Biochemist: The target is the type II toxin-antitoxin system death-on-curing family toxin from Staphylococcus hominis.

Target sequence: MLYLKDQDIITINILVNKNFDVEANDKVVKVPTALDSVIKNVQQTIGGKLIYSSIEECAAYYLRGLSQGHIFFNGNKRTAFLGMAMFLRLNGKQLNCTNEEAYQFTKQVAENRAMKVKIIASWIKRHCK

Starting minibinder: MALDLEKAKKAYKKVEKRFGDEEEEEDEQDVLQFLLDLLITDDEEEAMKKYKKRRKKRKKKKR

This is the structural model for those sequences.
């Protein structure tokens, strides 16, 4: 399974905000510990076994963590969706939904902190090829 | 994978210059998906083919 790196997520955020003047040393990440937590915890194990063992579960974790984490100054929801989409693409899956469906679901995830990864993963599975 | 930021900025500016007169929010999402395809595959022609397919499909749905 190919996981996202922090630079992948940072680059996506720069693009969604159209921040073409950003230099390598500019502060883009508002809460670096929150970004690090997502990058690490998607691969978290209990008893030597991955908590998120499927592509859809990891994608769901990325969507929830990036949309709810307040990681960036702007564009957290768009960054979360595109990060999830990139992860799916890297692992041989592709979303089959409209941009409006993606926006509405990402908004629902971002606004419902109690939404479980399993529920999000079910949505992803129904909207992937 | 680690996305190359400068390559991504250059690719975005190229595509925005070509398609930037379409100001709908859905157009922006199509451009961003094109950029993901380009950066993952490193194949501009293939990314452009997928972009054109998505736009034809979306325009059909709008009718």

Structural biologist: The structures are predicted, and every binding outcome is computed from them rather than measured.

Biochemist: Is the candidate with binder aspartate 42 to glycine predicted to bind worse?

Structural biologist: Yes, worse, so the starting design remains the parent. Asp42 sits in a loop with no steady target contact, yet the candidate cannot be placed confidently. Glycine may make that loop too flexible.

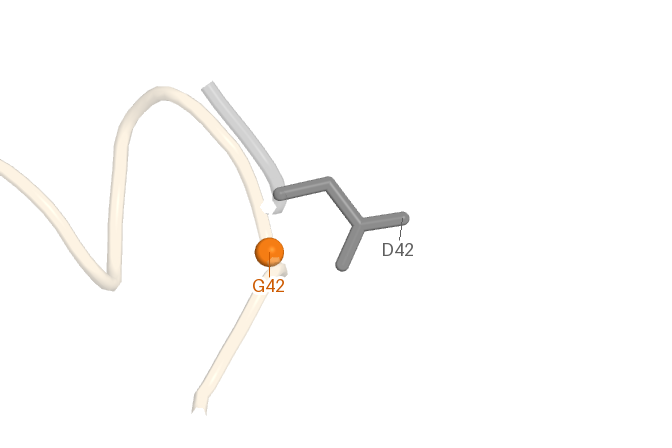
Aspartate 42 to glycine, old side chain gray and new orange; target residues, blue in other close-ups, are too distant to appear. Each close-up shows one of several predicted models, with close polar atoms joined by dashes; a bond that most other predictions lack is treated as absent in the text.

Biochemist: What would you expect from binder alanine 2 to aspartate?

Structural biologist: Probably weaker binding. Loop residue Ala2 grazes target Lys5 and Asp8, and the substitution leaves the pose uncertain, perhaps because the two aspartates repel.

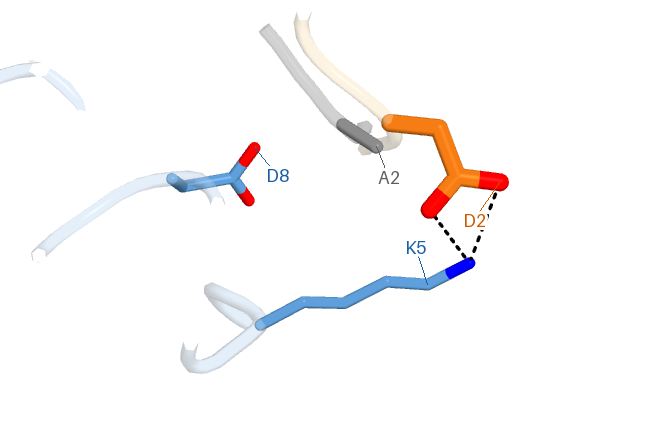
Alanine 2 to aspartate, beside target Lys5 and Asp8.

Biochemist: Would binder leucine 36 to phenylalanine mature affinity?

Structural biologist: No, it sharply erodes predicted affinity. Leu36, in helix 2, rests against target Ile12, Leu82 and Met86. No reliable pose emerges with phenylalanine, suggesting the ring is too bulky for this hydrophobic patch.

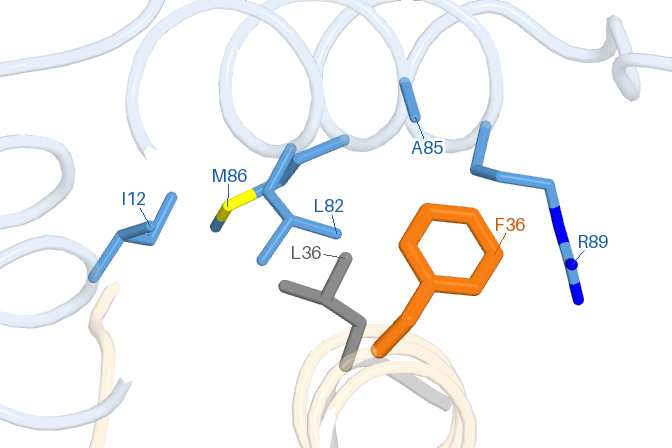
Leucine 36 to phenylalanine, among target Ile12, Leu82 and Met86.

Biochemist: Tighter or looser after binder glutamate 16 to lysine?

Structural biologist: Neither, really, in the prediction, so the parent stays. Glu16 in helix 1 only brushes target Lys18 and Phe20, and lysine finds no steady partner. Binder Ala2 gains a backbone hydrogen bond to target Asp8, without evident benefit.

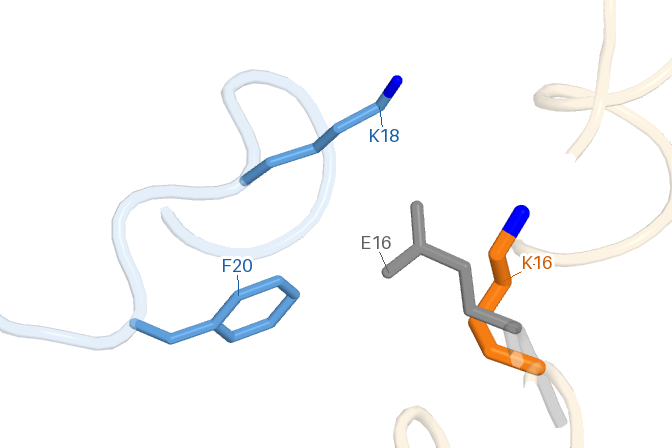
Glutamate 16 to lysine, near target Lys18 and Phe20.

Biochemist: Will binder isoleucine 40 to aspartate make binding worse?

Structural biologist: Yes, predicted binding is worse. Ile40 in helix 2 lies against target Met86, Arg89 and Leu90. Aspartate leaves the placement uncertain, plausibly because a charge suits this largely greasy surface poorly.

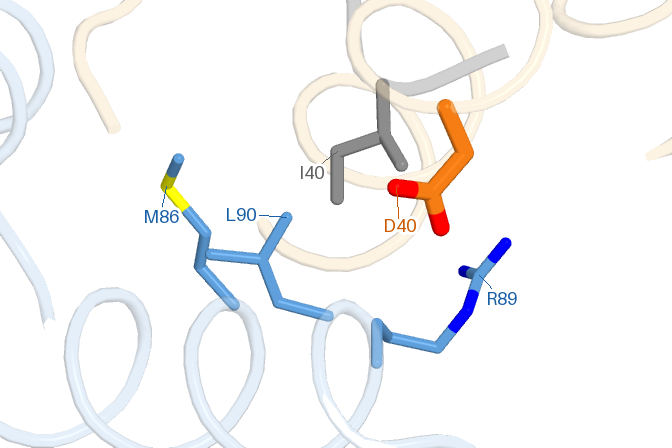
Isoleucine 40 to aspartate, laid onto the parent's pose, with target Met86, Arg89 and Leu90.

Biochemist: What should binder glutamate 26 to isoleucine do, if anything?

Structural biologist: It is expected to strengthen binding, and this candidate becomes the parent. The loop glutamate skims target Asn99 and isoleucine only skims target Lys18, so the benefit may come from the accompanying shift in pose. Binder Leu5, Gln29 and Val31 gain packing against target Phe20, Leu82 and Leu15 respectively, while binder Met1, Leu3 and Lys9 give up some contact.

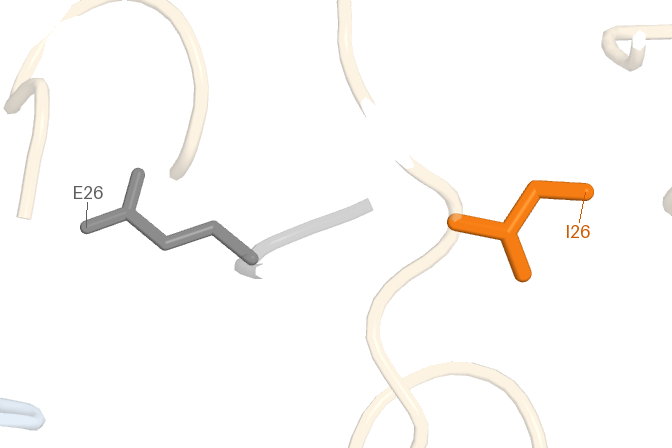
Glutamate 26 to isoleucine, with the old binder laid onto the new pose.

Biochemist: Would binder leucine 32 to valine count as affinity maturation?

Structural biologist: No, modelled affinity falls. Leu32 in helix 2 contacts target Ile12 and Leu82. Valine keeps Leu82 but trades Ile12 for target Leu15, probably for lack of reach.

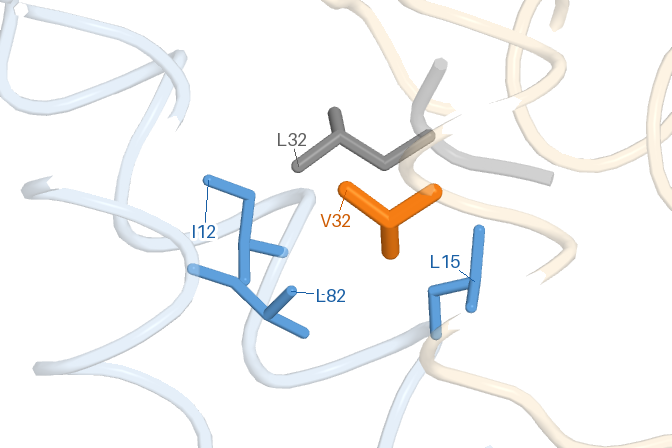
Leucine 32 to valine, with target Ile12, Leu15 and Leu82.

Biochemist: Tighter or looser with binder glutamate 28 to isoleucine, leucine 32 to phenylalanine and leucine 36 to histidine together?

Structural biologist: Far looser, by prediction. In the parent, Glu28 forms salt bridges with target Lys18 and Arg78, while the leucines cover target Ile12, Leu82, Met86 and Arg89. The candidate has no dependable pose, and the blame cannot be divided among these helix 2 substitutions.

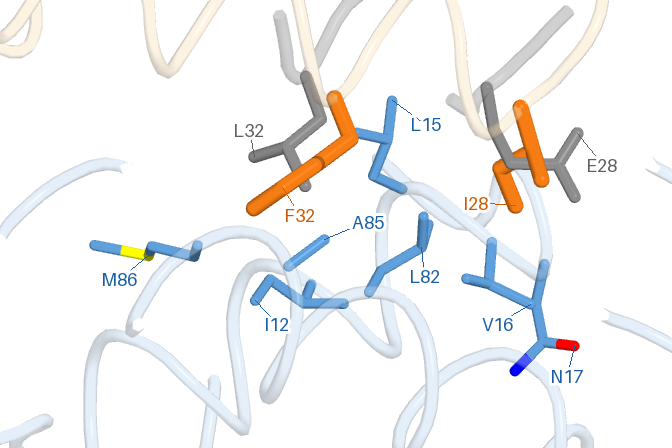
Glutamate 28 to isoleucine and leucine 32 to phenylalanine, laid onto the parent's pose, near target Ile12, Leu15, Val16 and Leu82.

Biochemist: Is binder leucine 32 to methionine going to bind worse?

Structural biologist: Yes, worse in the model. Methionine retains target Ile12 but loses Leu82. Like valine, it holds just one side of the patch, suggesting that leucine's shape matters.

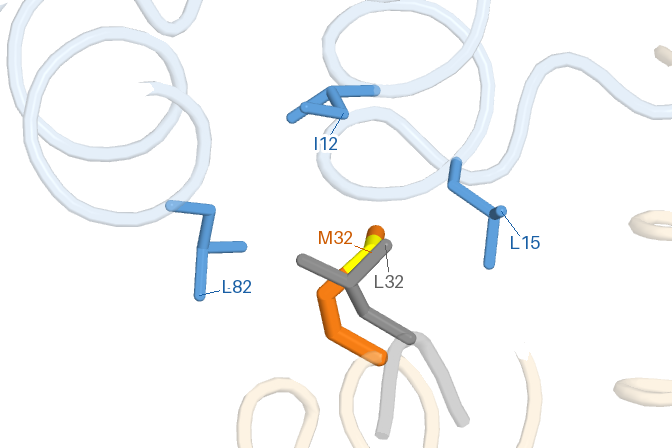
Leucine 32 to methionine, with target Ile12, Leu15 and Leu82.

Biochemist: What do you expect binder lysine 9 to arginine to do?

Structural biologist: Probably nothing, and lysine stays. Both long, positive side chains lean from helix 1 onto target Phe20.

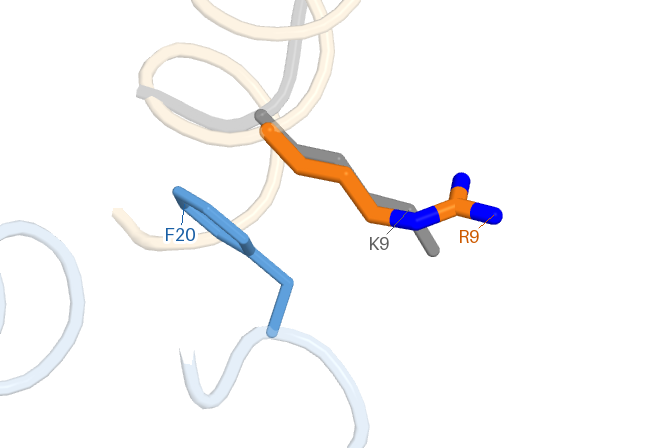
Lysine 9 to arginine, beside target Phe20.

Biochemist: Is binder leucine 5 to glutamine an affinity-maturing substitution?

Structural biologist: Yes, computed affinity rises, making this the parent. Gln5 in helix 1 keeps leucine's contact with target Ile14, gives up Phe20 and hydrogen bonds to the backbone of target Val22, which leucine's side chain cannot do. A new salt bridge from binder Lys9 to target Asp21 may also help.

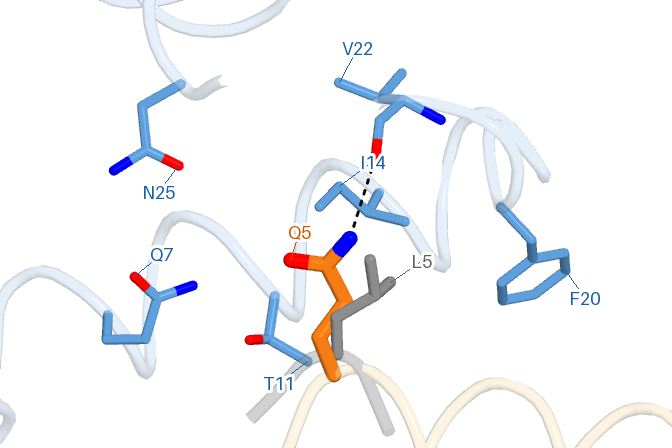
Leucine 5 to glutamine, near target Ile14, Phe20 and Val22.

Biochemist: Tighter or looser after binder glutamine 33 to asparagine?

Structural biologist: Much looser, the prediction says. Gln33 in helix 2 hydrogen bonds to target Arg89, whereas the shorter asparagine hardly reaches Arg89 or Gln94. The binder's Gln5 hydrogen bond and Lys9 salt bridge disappear too.

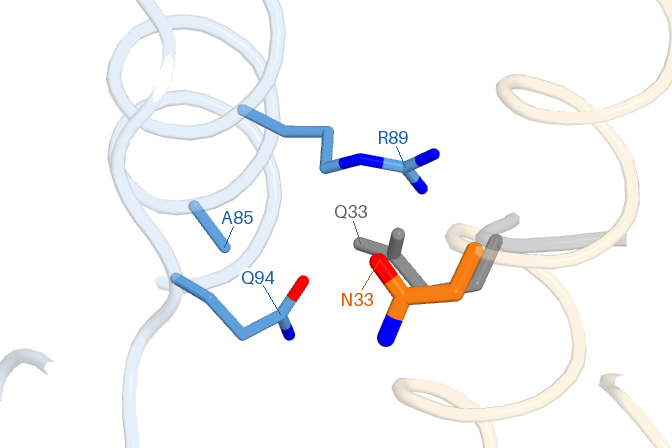
Glutamine 33 to asparagine, near target Ala85, Arg89 and Gln94.

Biochemist: Will binder leucine 36 to methionine bind worse?

Structural biologist: Yes, it is predicted to. Methionine keeps target Met86 and Arg89 and adds Leu90, but those same Gln5 and Lys9 links are lost, as is binder Val31's packing against target Leu15. Those losses may outweigh the gains, which include Lys9 hydrogen bonds to the target backbone.

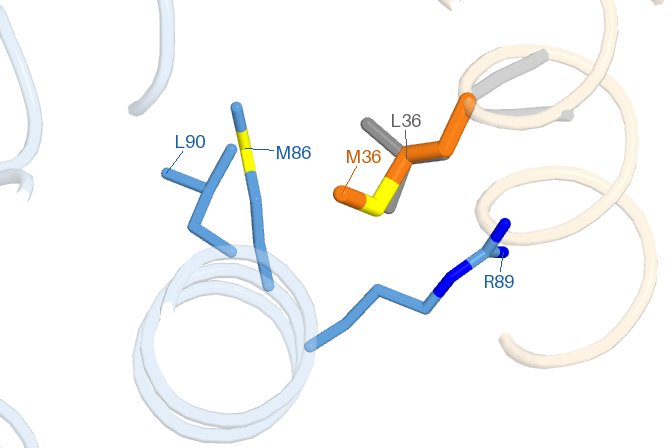
Leucine 36 to methionine, with target Met86, Arg89 and Leu90.

Biochemist: What would you expect from combining binder aspartate 4 to serine, glutamine 33 to asparagine and leucine 36 to methionine?

Structural biologist: Stronger predicted binding, and all three pass into the parent, although two hurt individually. Asn33 now hydrogen bonds to target Arg89 through both side-chain and backbone contacts, Met36 again adds target Leu90, and the Gln5 and Lys9 links survive. Loop residue Ser4, like aspartate, merely grazes target Thr11. The substitutions may cooperate, but none can be credited alone.

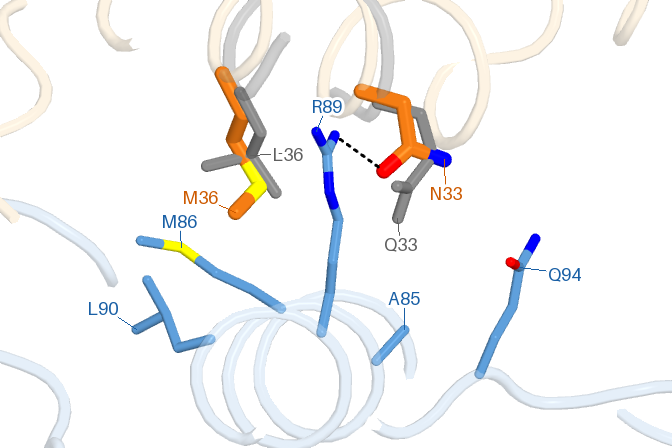
Leucine 36 to methionine and glutamine 33 to asparagine, with target Met86, Arg89 and Leu90.

Biochemist: Would binder arginine 58 to glutamate mature affinity?

Structural biologist: No, predicted affinity drops steeply. Arg58 in helix 3 hydrogen bonds to target Asn99, while the shorter, oppositely charged glutamate makes no lasting contact. Binder Leu32 also loses target Ile12, so the damage may spread.

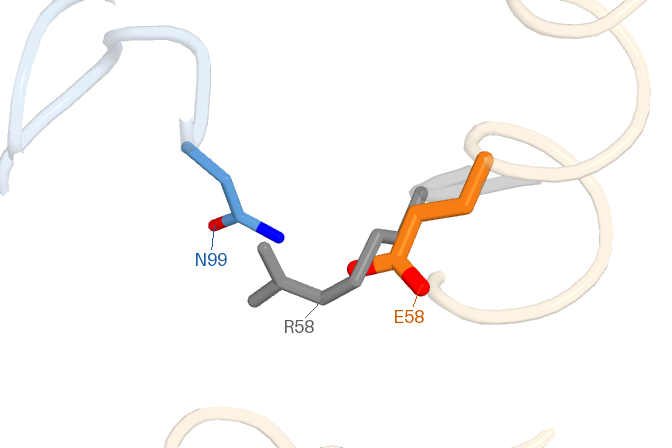
Arginine 58 to glutamate, near target Asn99.

Biochemist: Tighter or looser with binder leucine 32 to threonine?

Structural biologist: Far looser, as modelled. In this parent Leu32 spans target Ile12, Leu82 and Met86. Threonine keeps only Leu82 and the pose shifts; it is probably too small and polar.

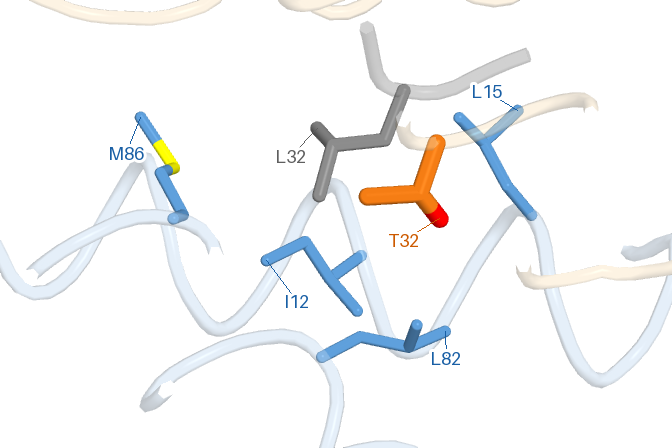
Leucine 32 to threonine, with target Ile12, Leu15, Leu82 and Met86.

Biochemist: Is binder leucine 32 to proline going to bind worse?

Structural biologist: Yes, far worse by prediction. No convincing pose remains. Proline removes leucine's reach into that patch and, lacking a backbone amide hydrogen, likely disrupts helix 2.

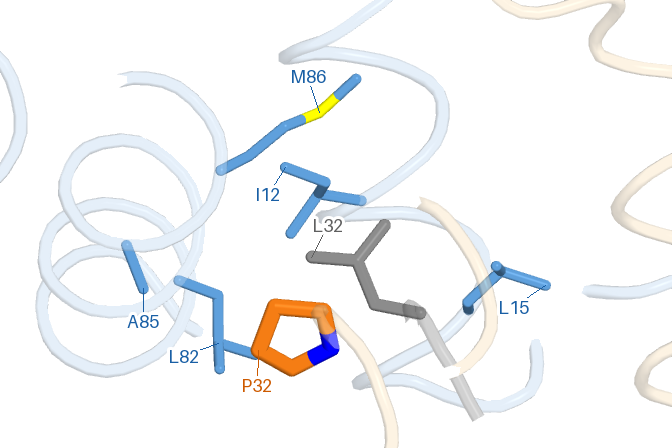
Leucine 32 to proline, with target Ile12, Leu82 and Met86.

Biochemist: What should binder glutamine 5 to tyrosine do to binding?

Structural biologist: It is expected to weaken it greatly. Tyrosine preserves the packing against target Ile14 and Phe20 and the hydrogen bonds to the Phe20 and Val22 backbone, so its own contacts do not explain this. Losses elsewhere, including binder Lys9's salt bridge to target Asp21, may contribute.

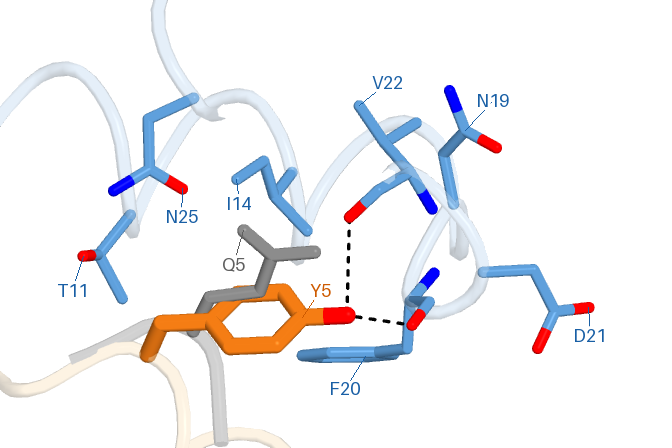
Glutamine 5 to tyrosine, near target Ile14, Phe20, Asp21 and Val22.

Biochemist: Would binder leucine 3 to serine be affinity-maturing?

Structural biologist: No, it severely erodes computed affinity. Loop residue Leu3 nestles against target Asp8, Thr11 and Met86, with a backbone hydrogen bond to Asp8. Serine leaves the pose unresolved, suggesting that leucine's bulk anchors this end.

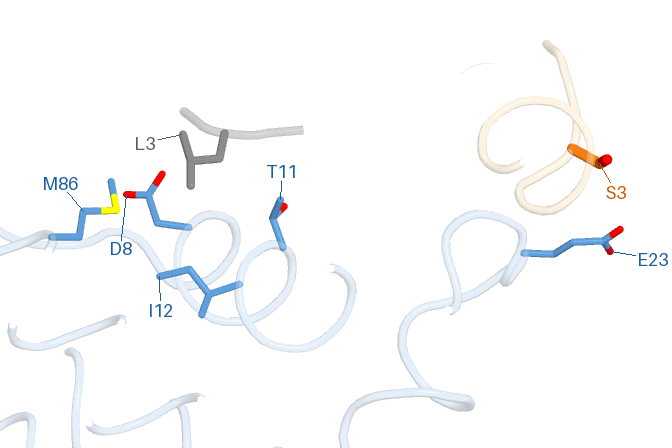
Leucine 3 to serine, laid onto the parent's pose, near target Asp8, Thr11 and Met86.

Biochemist: Which design is best overall?

Structural biologist: The one carrying aspartate 4 to serine, leucine 5 to glutamine, glutamate 26 to isoleucine, glutamine 33 to asparagine and leucine 36 to methionine. It is predicted to bind far better than the start, with a confidently modelled interface.

Its sequence: MALSQEKAKKAYKKVEKRFGDEEEEIDEQDVLNFLMDLLITDDEEEAMKKYKKRRKKRKKKKR

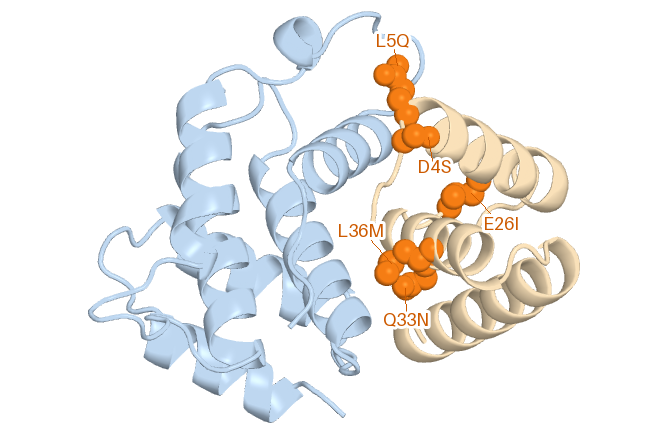
The final complex, target pale blue and binder pale orange, with side chains that differ from the start as orange spheres.

Biochemist: What does this target want from a binder?

Structural biologist: The predictions favor well-fitted hydrophobic side chains over target Ile12, Leu82, Met86 and Leu90: leucine at binder positions 3 and 32, and at 36 leucine, or methionine when accompanied by Ser4 and Asn33. Isoleucine at 26 seems to help indirectly.

Around that core they favor polar partners: binder Gln5 for the target backbone at Phe20 and Val22, Lys9 for target Asp21, an amide at 33 that reaches target Arg89, and Arg58 for target Asn99. Binder Glu28 pairs with target Lys18 and Arg78, and binder Asp37 with Arg89, though neither is tested alone.

They disfavor shorter, polar, more flexible or helix-breaking residues at binder position 32, phenylalanine at 36, tyrosine at 5, serine at 3, glycine at 42, and negative charge at 2, 40 or 58. They also caution against judging substitutions only singly, since two that hurt alone belong to the best design.